Side-chain changes in a minibinder against a homing endonuclease

The target is a homing endonuclease from unclassified Caudoviricetes, or possibly one domain of it: MEDYKRKVYPTNANGNLEIIKYINCSNVEVRFVDTGFVTTARMDSIRDGCVKDRLCKSVFGIGFIGDGEFKVSVKRKQTKAYKSWFRMLERCYSKKLHKKYPTYIGCAVHPDWHNFQTFAKWYYDNYPSDGNKYDLDKDILIEGNKVYSASACSFVTRRENTVKARAKSYTFKSPKGVDITIYNMAEFCRSNDLCHKMMSSVFNGRAKSHKGWTKSNHSSNQ

The starting design is a 63-residue minibinder: MLDLSGLSDEQLAEGIDAYEAAGRELAEFYRRDGGSPADEREMSREYREAIEAFRAELRRRAQ

The two are predicted to dock like this:
């Protein structure tokens, strides 16, 4: 029997692994050097470089598949849980997406959900079984929330998203003293030659006024 | 600004944990992906403000 202890083997895609326990040729315990992931593999798989590191952060440099039962794909189709997880990470961490949608800058994902297995468990435990289509939402429970987590996220129907969007409004007192309710701040500011940042500052109390606009005492908040 | 009026005490505590965890990883993410130090500082400030808002609400309820 050869002494395999402390021998290091390359893998085709996941860096180096070290043999930490040799039971027999079908049961070799290995540890990936970079991530510390421990798994059992056949010796021929180790020699061929085919052992996978399920802790490799391959999704936007943050997400990893993890050790567990939840699959990325079935019959070459991505699972719904994986698609939801991938899009969440893309929204938070894709520089390419942030160039198109700068409002996503500052969004983040709780570290527990960097592991796909943890997210997928939550996904299947919480996704309604009523046959309807739902979207993952991070801020219907906590308005203004920027961090995806098990405590902040819920699944919402398209109708609930529409109601949330329509109920989101800002009420200001105009320069003439009239309360005005605004449903699209960016568009309103463009149409009225106002600075969006300054109007937001007036709304949140950081500024007293902007071009005569002040915060309303009769604000309708969601 | 965060709207905290509908959250339970447990949800407020979990919000603190979520933002603290996100903040701990912020510098590593920006270093790895070459982000702006100014953006990192602004996001860090926003996360600290959110945490303090959660904590202030818990203190208010404890009275």
């Amino acid at each position: 029997m050869e002494d395999y202890k402390r021998k290091v083997y390359p893998t085709n895609a996941n860096g180096n692994l070290e043999i930490i326990k040799y039971i027999n040729c079908s049961n070799v315990e290995v540890r990936f050097v970079d991530t510390g992931f421990v798994t059992t593999a056949r010796m021929d798989s180790i020699r061929d470089g085919c052992v996978k590191d399920r802790l490799c952060k391959s999704v936007f440099g943050i997400g990893f598949i993890g050790d567990g039962e939840f699959k990325v794909s079935v019959k070459r189709k991505q699972t719904k849980a994986y698609k939801s997880w991938f899009r969440m990470l893309e929204r938070c961490y894709s520089k390419k997406l942030h160039k198109k949608y700068p409002t996503y800058i500052g969004c983040a994902v709780h570290p527990d959900w960097h592991n796909f297995q943890t997210f997928a468990k939550w996904y299947y435990d919480n996704y309604p079984s009523d046959g309807n289509k739902y979207d993952l939402d991070k801020d219907i429970l906590i308005e203004g929330n920027k961090v995806y987590s098990a405590s902040a996220c819920s699944f919402v129907t398209r109708r609930e998203n529409t109601v949330k969007a329509r109920a989101k409004s800002y009420t200001f007192k105009s320069p003439k003293g009239v309360d005005i309710t605004i449903y699209n701040m960016a568009e309103f500011c463009r149409s009225n030659d106002l600075c969006h940042k300054m109007m937001s500052s007036v709304f949140n109390g950081r500024a007293k006024s902007h071009k005569g606009w002040t915060k309303s005492n009769h604000s309708s908040n969601q | 600004m965060l709207d905290l009026s509908g959250l339970s005490d447990e949800q407020l505590a979990e919000g603190i944990d979520a933002y603290e965890a996100a903040g701990r990883e912020l510098a590593e993410f920006y270093r790895r992906d070459g982000g702006s130090p100014a953006d990192e500082r602004e996001m860090s400030r926003e996360y600290r403000e959110a945490i303090e808002a959660f904590r202030a609400e818990l203190r208010r309820r404890a009275q």

All the structures and effects on binding described here come from a prediction model, not from laboratory measurements.

What happens when the binder takes Y19M and R32Y in its first helix and M43Q in its second? Predicted binding is far weaker, and the start remains the working design. Originally, Y19 hydrogen-bonds to the target's N145 and K146 backbone while resting on V147. R32 hydrogen-bonds to the backbone of target G61, and M43 lies against target I105 and G106. The model cannot place this candidate reliably. Losing the tyrosine's ring and hydroxyl is a plausible cause, but any of the mutations could contribute.

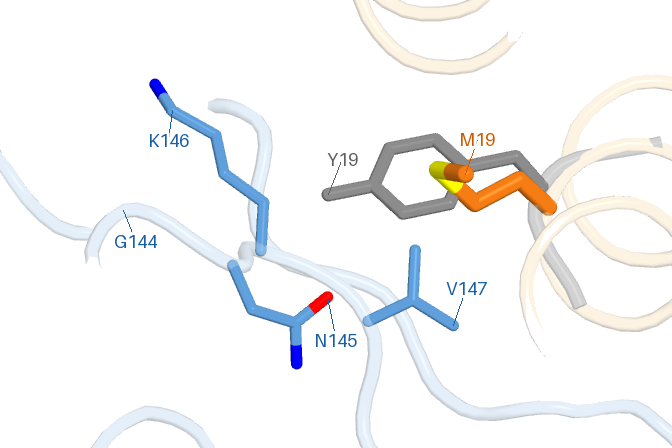
Y19M overlaid on the earlier pose near target N145, K146 and V147, with the old side chain gray, the new one orange and target residues blue. Only one of the repeated predictions is pictured each time, with dashes for its possible hydrogen bonds; the text goes by what most predictions agree on, which may be fewer bonds.

How does A18L, in the first helix, fare? It outperforms the start in silico and becomes the working design. Alanine only grazes the target's H110, V147 and S149, whereas leucine reaches far enough to pack against them, which may explain the gain. Elsewhere, binder L26 settles against target Y93 and G106, and binder Y30 hydrogen-bonds to the G106 backbone. The binder's E14 and M43 lose touch with target S151 and G106, respectively.

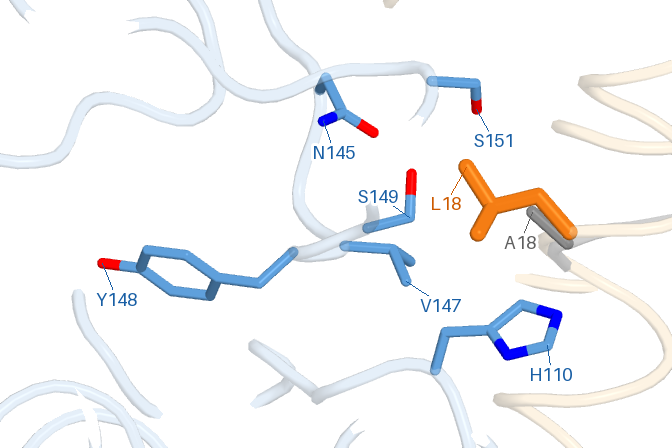
A18L beside target H110, V147 and S149, with the old binder overlaid on the new pose.

What about L18F at the same position? By the model, this candidate is far less likely to bind, so leucine stays. Its fit against target H110, V147 and S149 gives way to an uncertain binding arrangement. A rigid aromatic ring is probably too bulky for a space that accepts leucine.

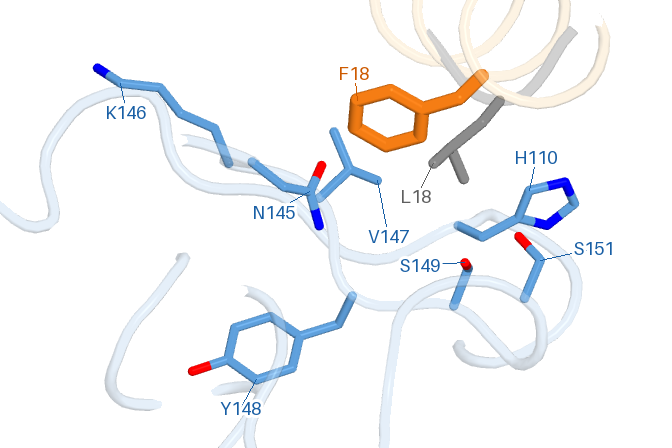
L18F overlaid on the earlier pose, near target H110, V147 and S149.

Farther along the first helix, what does F29R do? It is predicted to be strongly deleterious and is dropped. Phenylalanine sits against the target's I62 and Y93, while arginine keeps only Y93. The binder also shifts, and its A22, E25 and L26 come away from target V147, P111 and Y93, respectively, although its M43 regains target G106. A charged group seems poorly suited to this largely hydrophobic patch.

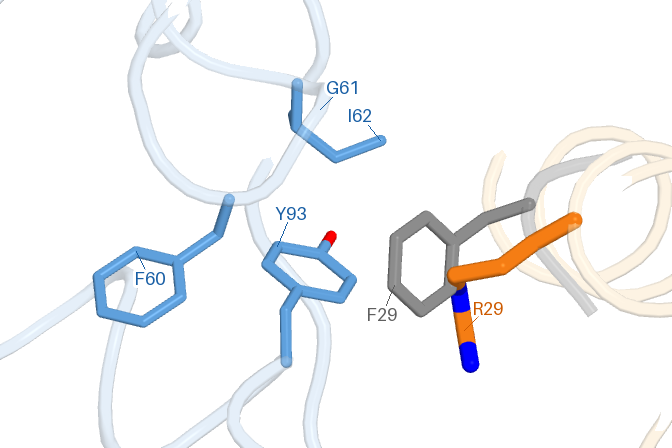
F29R with target F60, G61, I62 and Y93.

How does the second helix respond to E57W? The candidate underperforms badly in silico, and the working design keeps glutamate. E57 has no consistent contact with the target, yet with tryptophan there the model finds no dependable complex. The contacts do not explain this result.

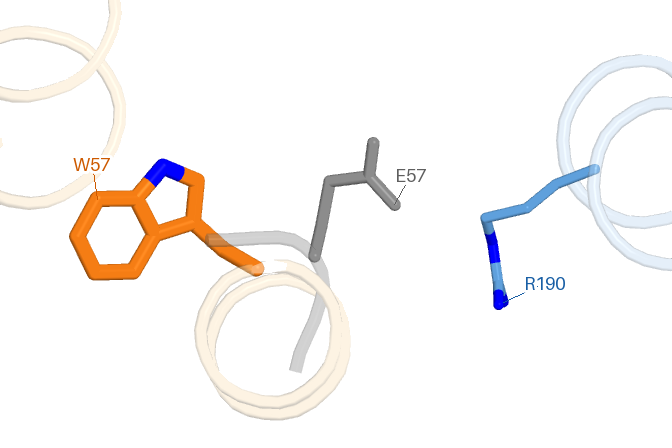
E57W overlaid on the earlier pose, with target R190.

What is the effect of L7F, in the binder's opening loop? Predicted binding is much weaker, so L7 is retained. Leucine makes a hydrophobic contact with the target's I142, and with phenylalanine the binder's placement becomes unclear. Both side chains are nonpolar, which suggests that size and shape matter here too.

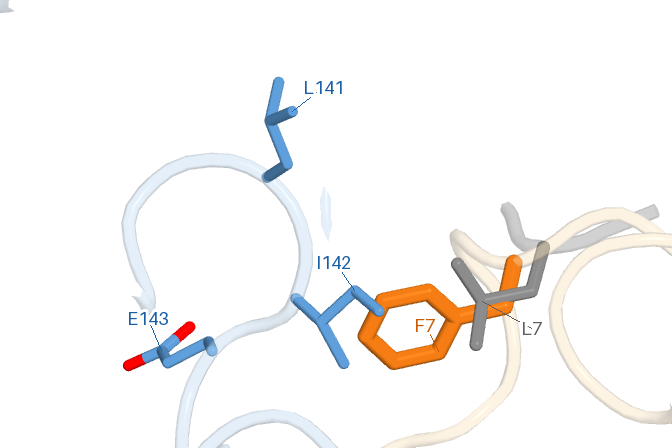
L7F overlaid on the earlier pose, beside target L141, I142 and E143.

Back in the first helix, what comes of A22F? The model makes binding far less likely, and the mutation is discarded. Alanine's methyl group rests directly on the target's V147, while the phenylalanine candidate has no trustworthy docked position. The helix probably runs too close to the target here to admit a ring.

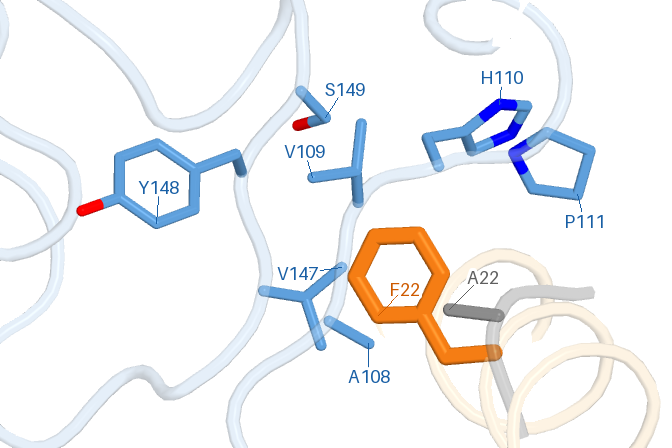
A22F overlaid on the earlier pose, among target A108, H110, P111 and V147.

What does D3N change in the opening loop? It is predicted to be beneficial and joins the working design. Aspartate touches the target's E143, and their backbones share a hydrogen bond, but this holds negative charges close together. Asparagine is nearly the same size and uncharged. It preserves the packing and backbone bond and adds a hydrogen bond to E143, so the gain likely comes from trading repulsion for a compatible polar contact.

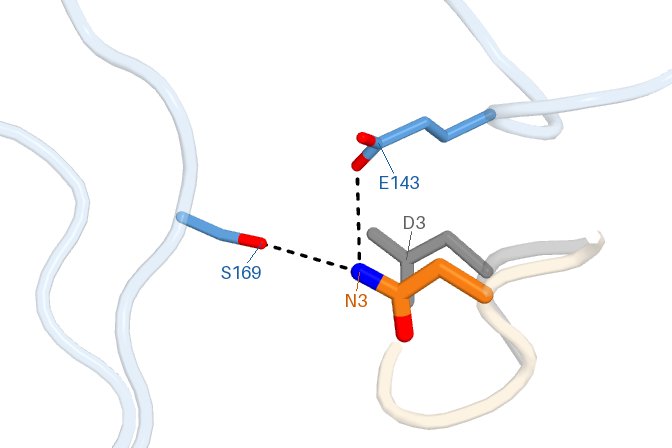
D3N with target E143 and S169, the old binder overlaid on the new pose.

How does F29V compare with this new working design? It underperforms in silico, so phenylalanine stays. Valine still touches the target's I62 but no longer reaches Y93. Meanwhile, binder E25 gains a hydrogen bond to target H114 and loses its packing against P111. A short hydrophobic side chain appears to do only part of the ring's job.

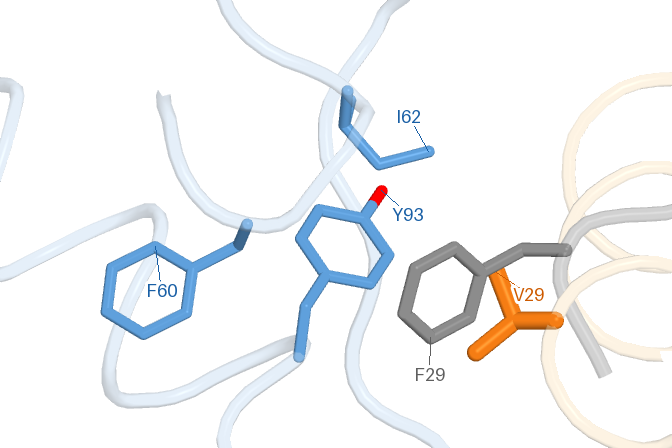
F29V beside target F60, I62 and Y93.

What if E14S in the first helix, G35H in the connecting loop and E46S in the second helix come together? Predicted binding is stronger, and all three are carried forward. Histidine lies against the target's K95, which glycine only brushed. Neither serine holds a lasting target contact, so E14's faint touch on target S151 and E46's salt bridge with target K146 disappear. The added packing may help, as may the reduced negative charge, but this candidate cannot separate the effects.

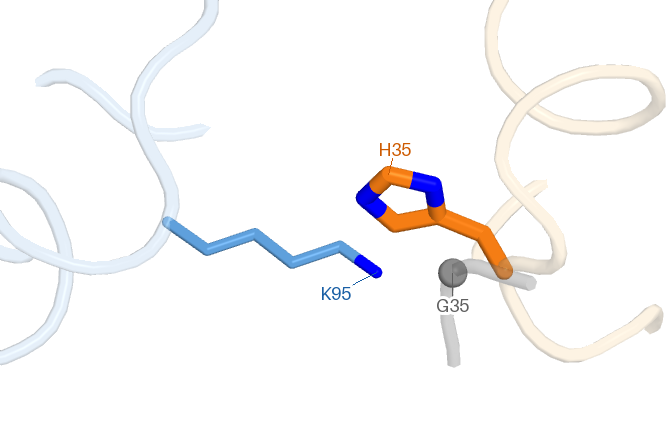
G35H next to target K95.

Where does F29A lead? The mutation is predicted to be highly deleterious and is not kept. Alanine loses the ring's contacts with both I62 and Y93 on the target. Binder D33 also loses a salt bridge with target K95, and although binder R32 moves away from the like-charged target K57, that evidently does not compensate. Together with valine, this suggests that the cost grows as less of the hydrophobic patch is covered.

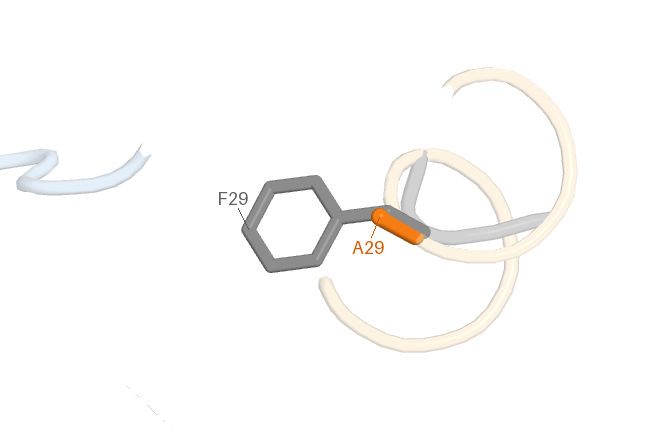
F29A, with the old binder overlaid on the new pose and no target residue near enough to draw.

How do Y19V and Y30F in the first helix fare alongside H35W in the loop? This candidate is much less likely to bind, by the model, and the working design stands. Its placement is too uncertain to read new contacts from. Valine cannot supply Y19's side-chain hydrogen bonding to the target loop at N145 and K146, making it a reasonable suspect. However, Y30 was skimming target I105 and G106, and H35 was against target K95, so those mutations may matter too.

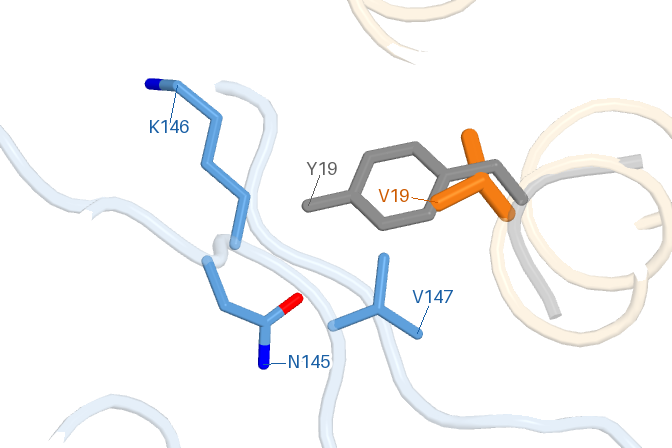
Y19V overlaid on the earlier pose, near target N145, K146 and V147.

What happens when L18A restores the starting residue? It is predicted to be about neutral, and the working design keeps leucine. Packing against the target's H110, V147 and S149 fades to a light touch, while binder R32 no longer sits close to the positive charge of target K57. Leucine's earlier advantage therefore seems to depend on context. The mutations adopted since may make its packing less necessary, though the contacts do not settle this.

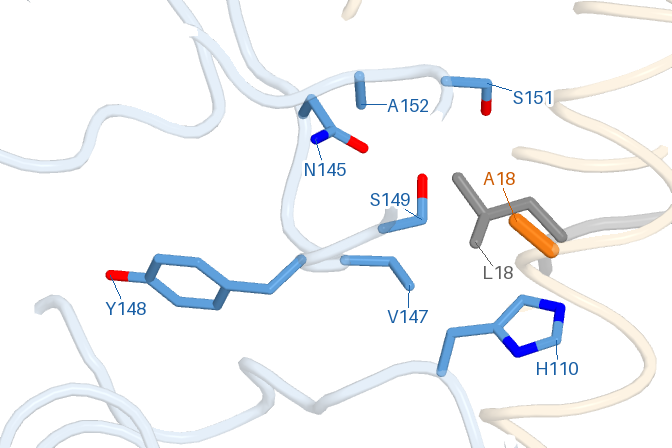
L18A with target H110, V147 and S149.

What does E25K, a charge reversal in the first helix, do? Predicted binding becomes far weaker, so glutamate is retained. E25 lies against the target's P111 and H114, and with lysine the model reaches no convincing complex. Glutamate can accept a hydrogen bond from that histidine, as it does in the starting design, and a positive side chain may be a poorer neighbor for it.

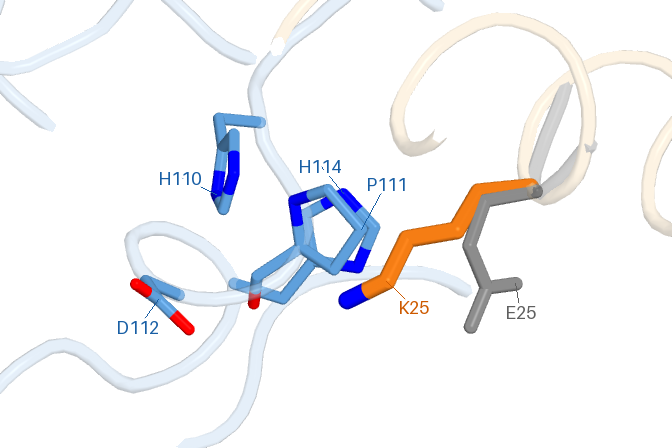
E25K overlaid on the earlier pose, near target H110, P111, D112 and H114.

How does Y19T perform on its own? It falls far below the working design in silico and is set aside. The model cannot say with confidence where this candidate sits. Threonine has a hydroxyl, but it is probably too short to reproduce tyrosine's hydrogen bonds to target N145 and the K146 backbone while also covering V147. Here the loss can be assigned to position 19 alone.

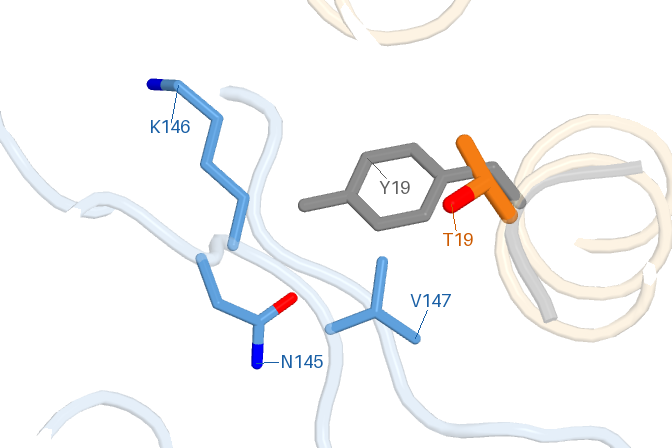
Y19T overlaid on the earlier pose, beside target N145, K146 and V147.

What follows from M1R at the binder's N-terminus, with Y19Q and D33Y in the first helix? The combination is predicted to be severely deleterious, and none of it is adopted. Beforehand, M1 scarcely meets target E143 and G144, Y19 engages target N145 through V147, and D33 holds target K95 through a backbone hydrogen bond and a salt bridge. Afterward, no reliable arrangement emerges. Removing the ring at 19 and the negative charge at 33 could both hurt, but their shares are unknown.

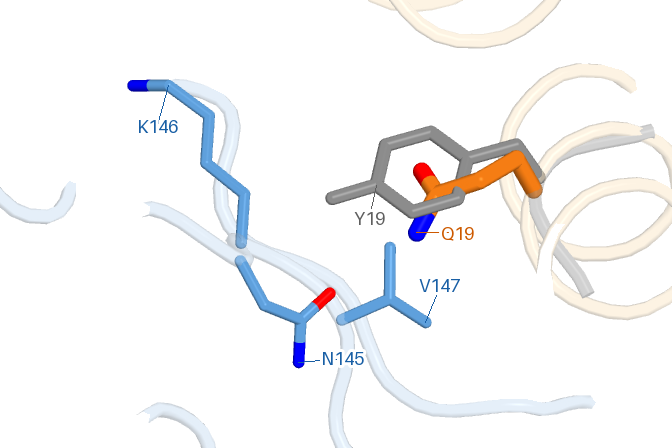
Y19Q overlaid on the earlier pose, with target N145, K146 and V147.

The best design overall carries D3N, E14S, A18L, G35H and E46S. It far outperforms the start in silico, and its interface is predicted with confidence: MLNLSGLSDEQLASGIDLYEAAGRELAEFYRRDGHSPADEREMSRSYREAIEAFRAELRRRAQ

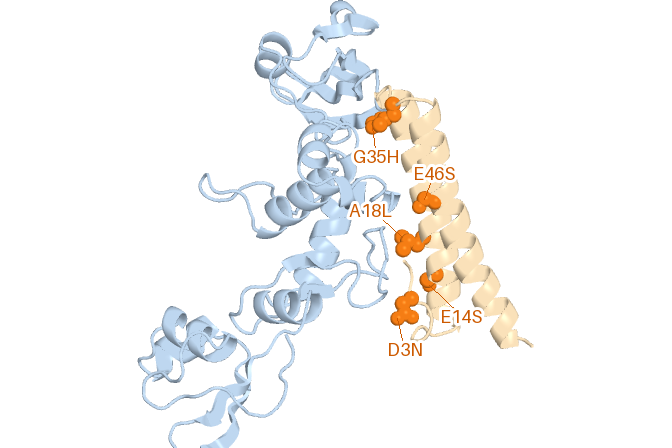
The whole final complex, with the target pale blue, the binder pale orange and side chains that differ from the start as orange spheres.

For this target, the predictions favor a binder whose first helix carries most of the interface. They prefer tyrosine at 19 for packing and hydrogen bonding along the target's N145 to V147 loop, and phenylalanine at 29 to span target I62 and Y93. Between these, they favor a small alanine at 22 against target V147 and glutamate at 25 beside target P111 and H114. Leucine at 18 helps in one background and is dispensable in another.

Around that core, the model favors leucine at binder position 7 against target I142 and a neutral amide at 3 beside target E143. The binder's D33 and H35 meet target K95, though neither is tested alone. The changes it disfavors are phenylalanine at binder positions 7, 18 or 22, a smaller or charged residue at 29, lysine at 25 and loss of the tyrosine at 19. E57W adds a caution: even a position without a steady target contact can matter to predicted binding.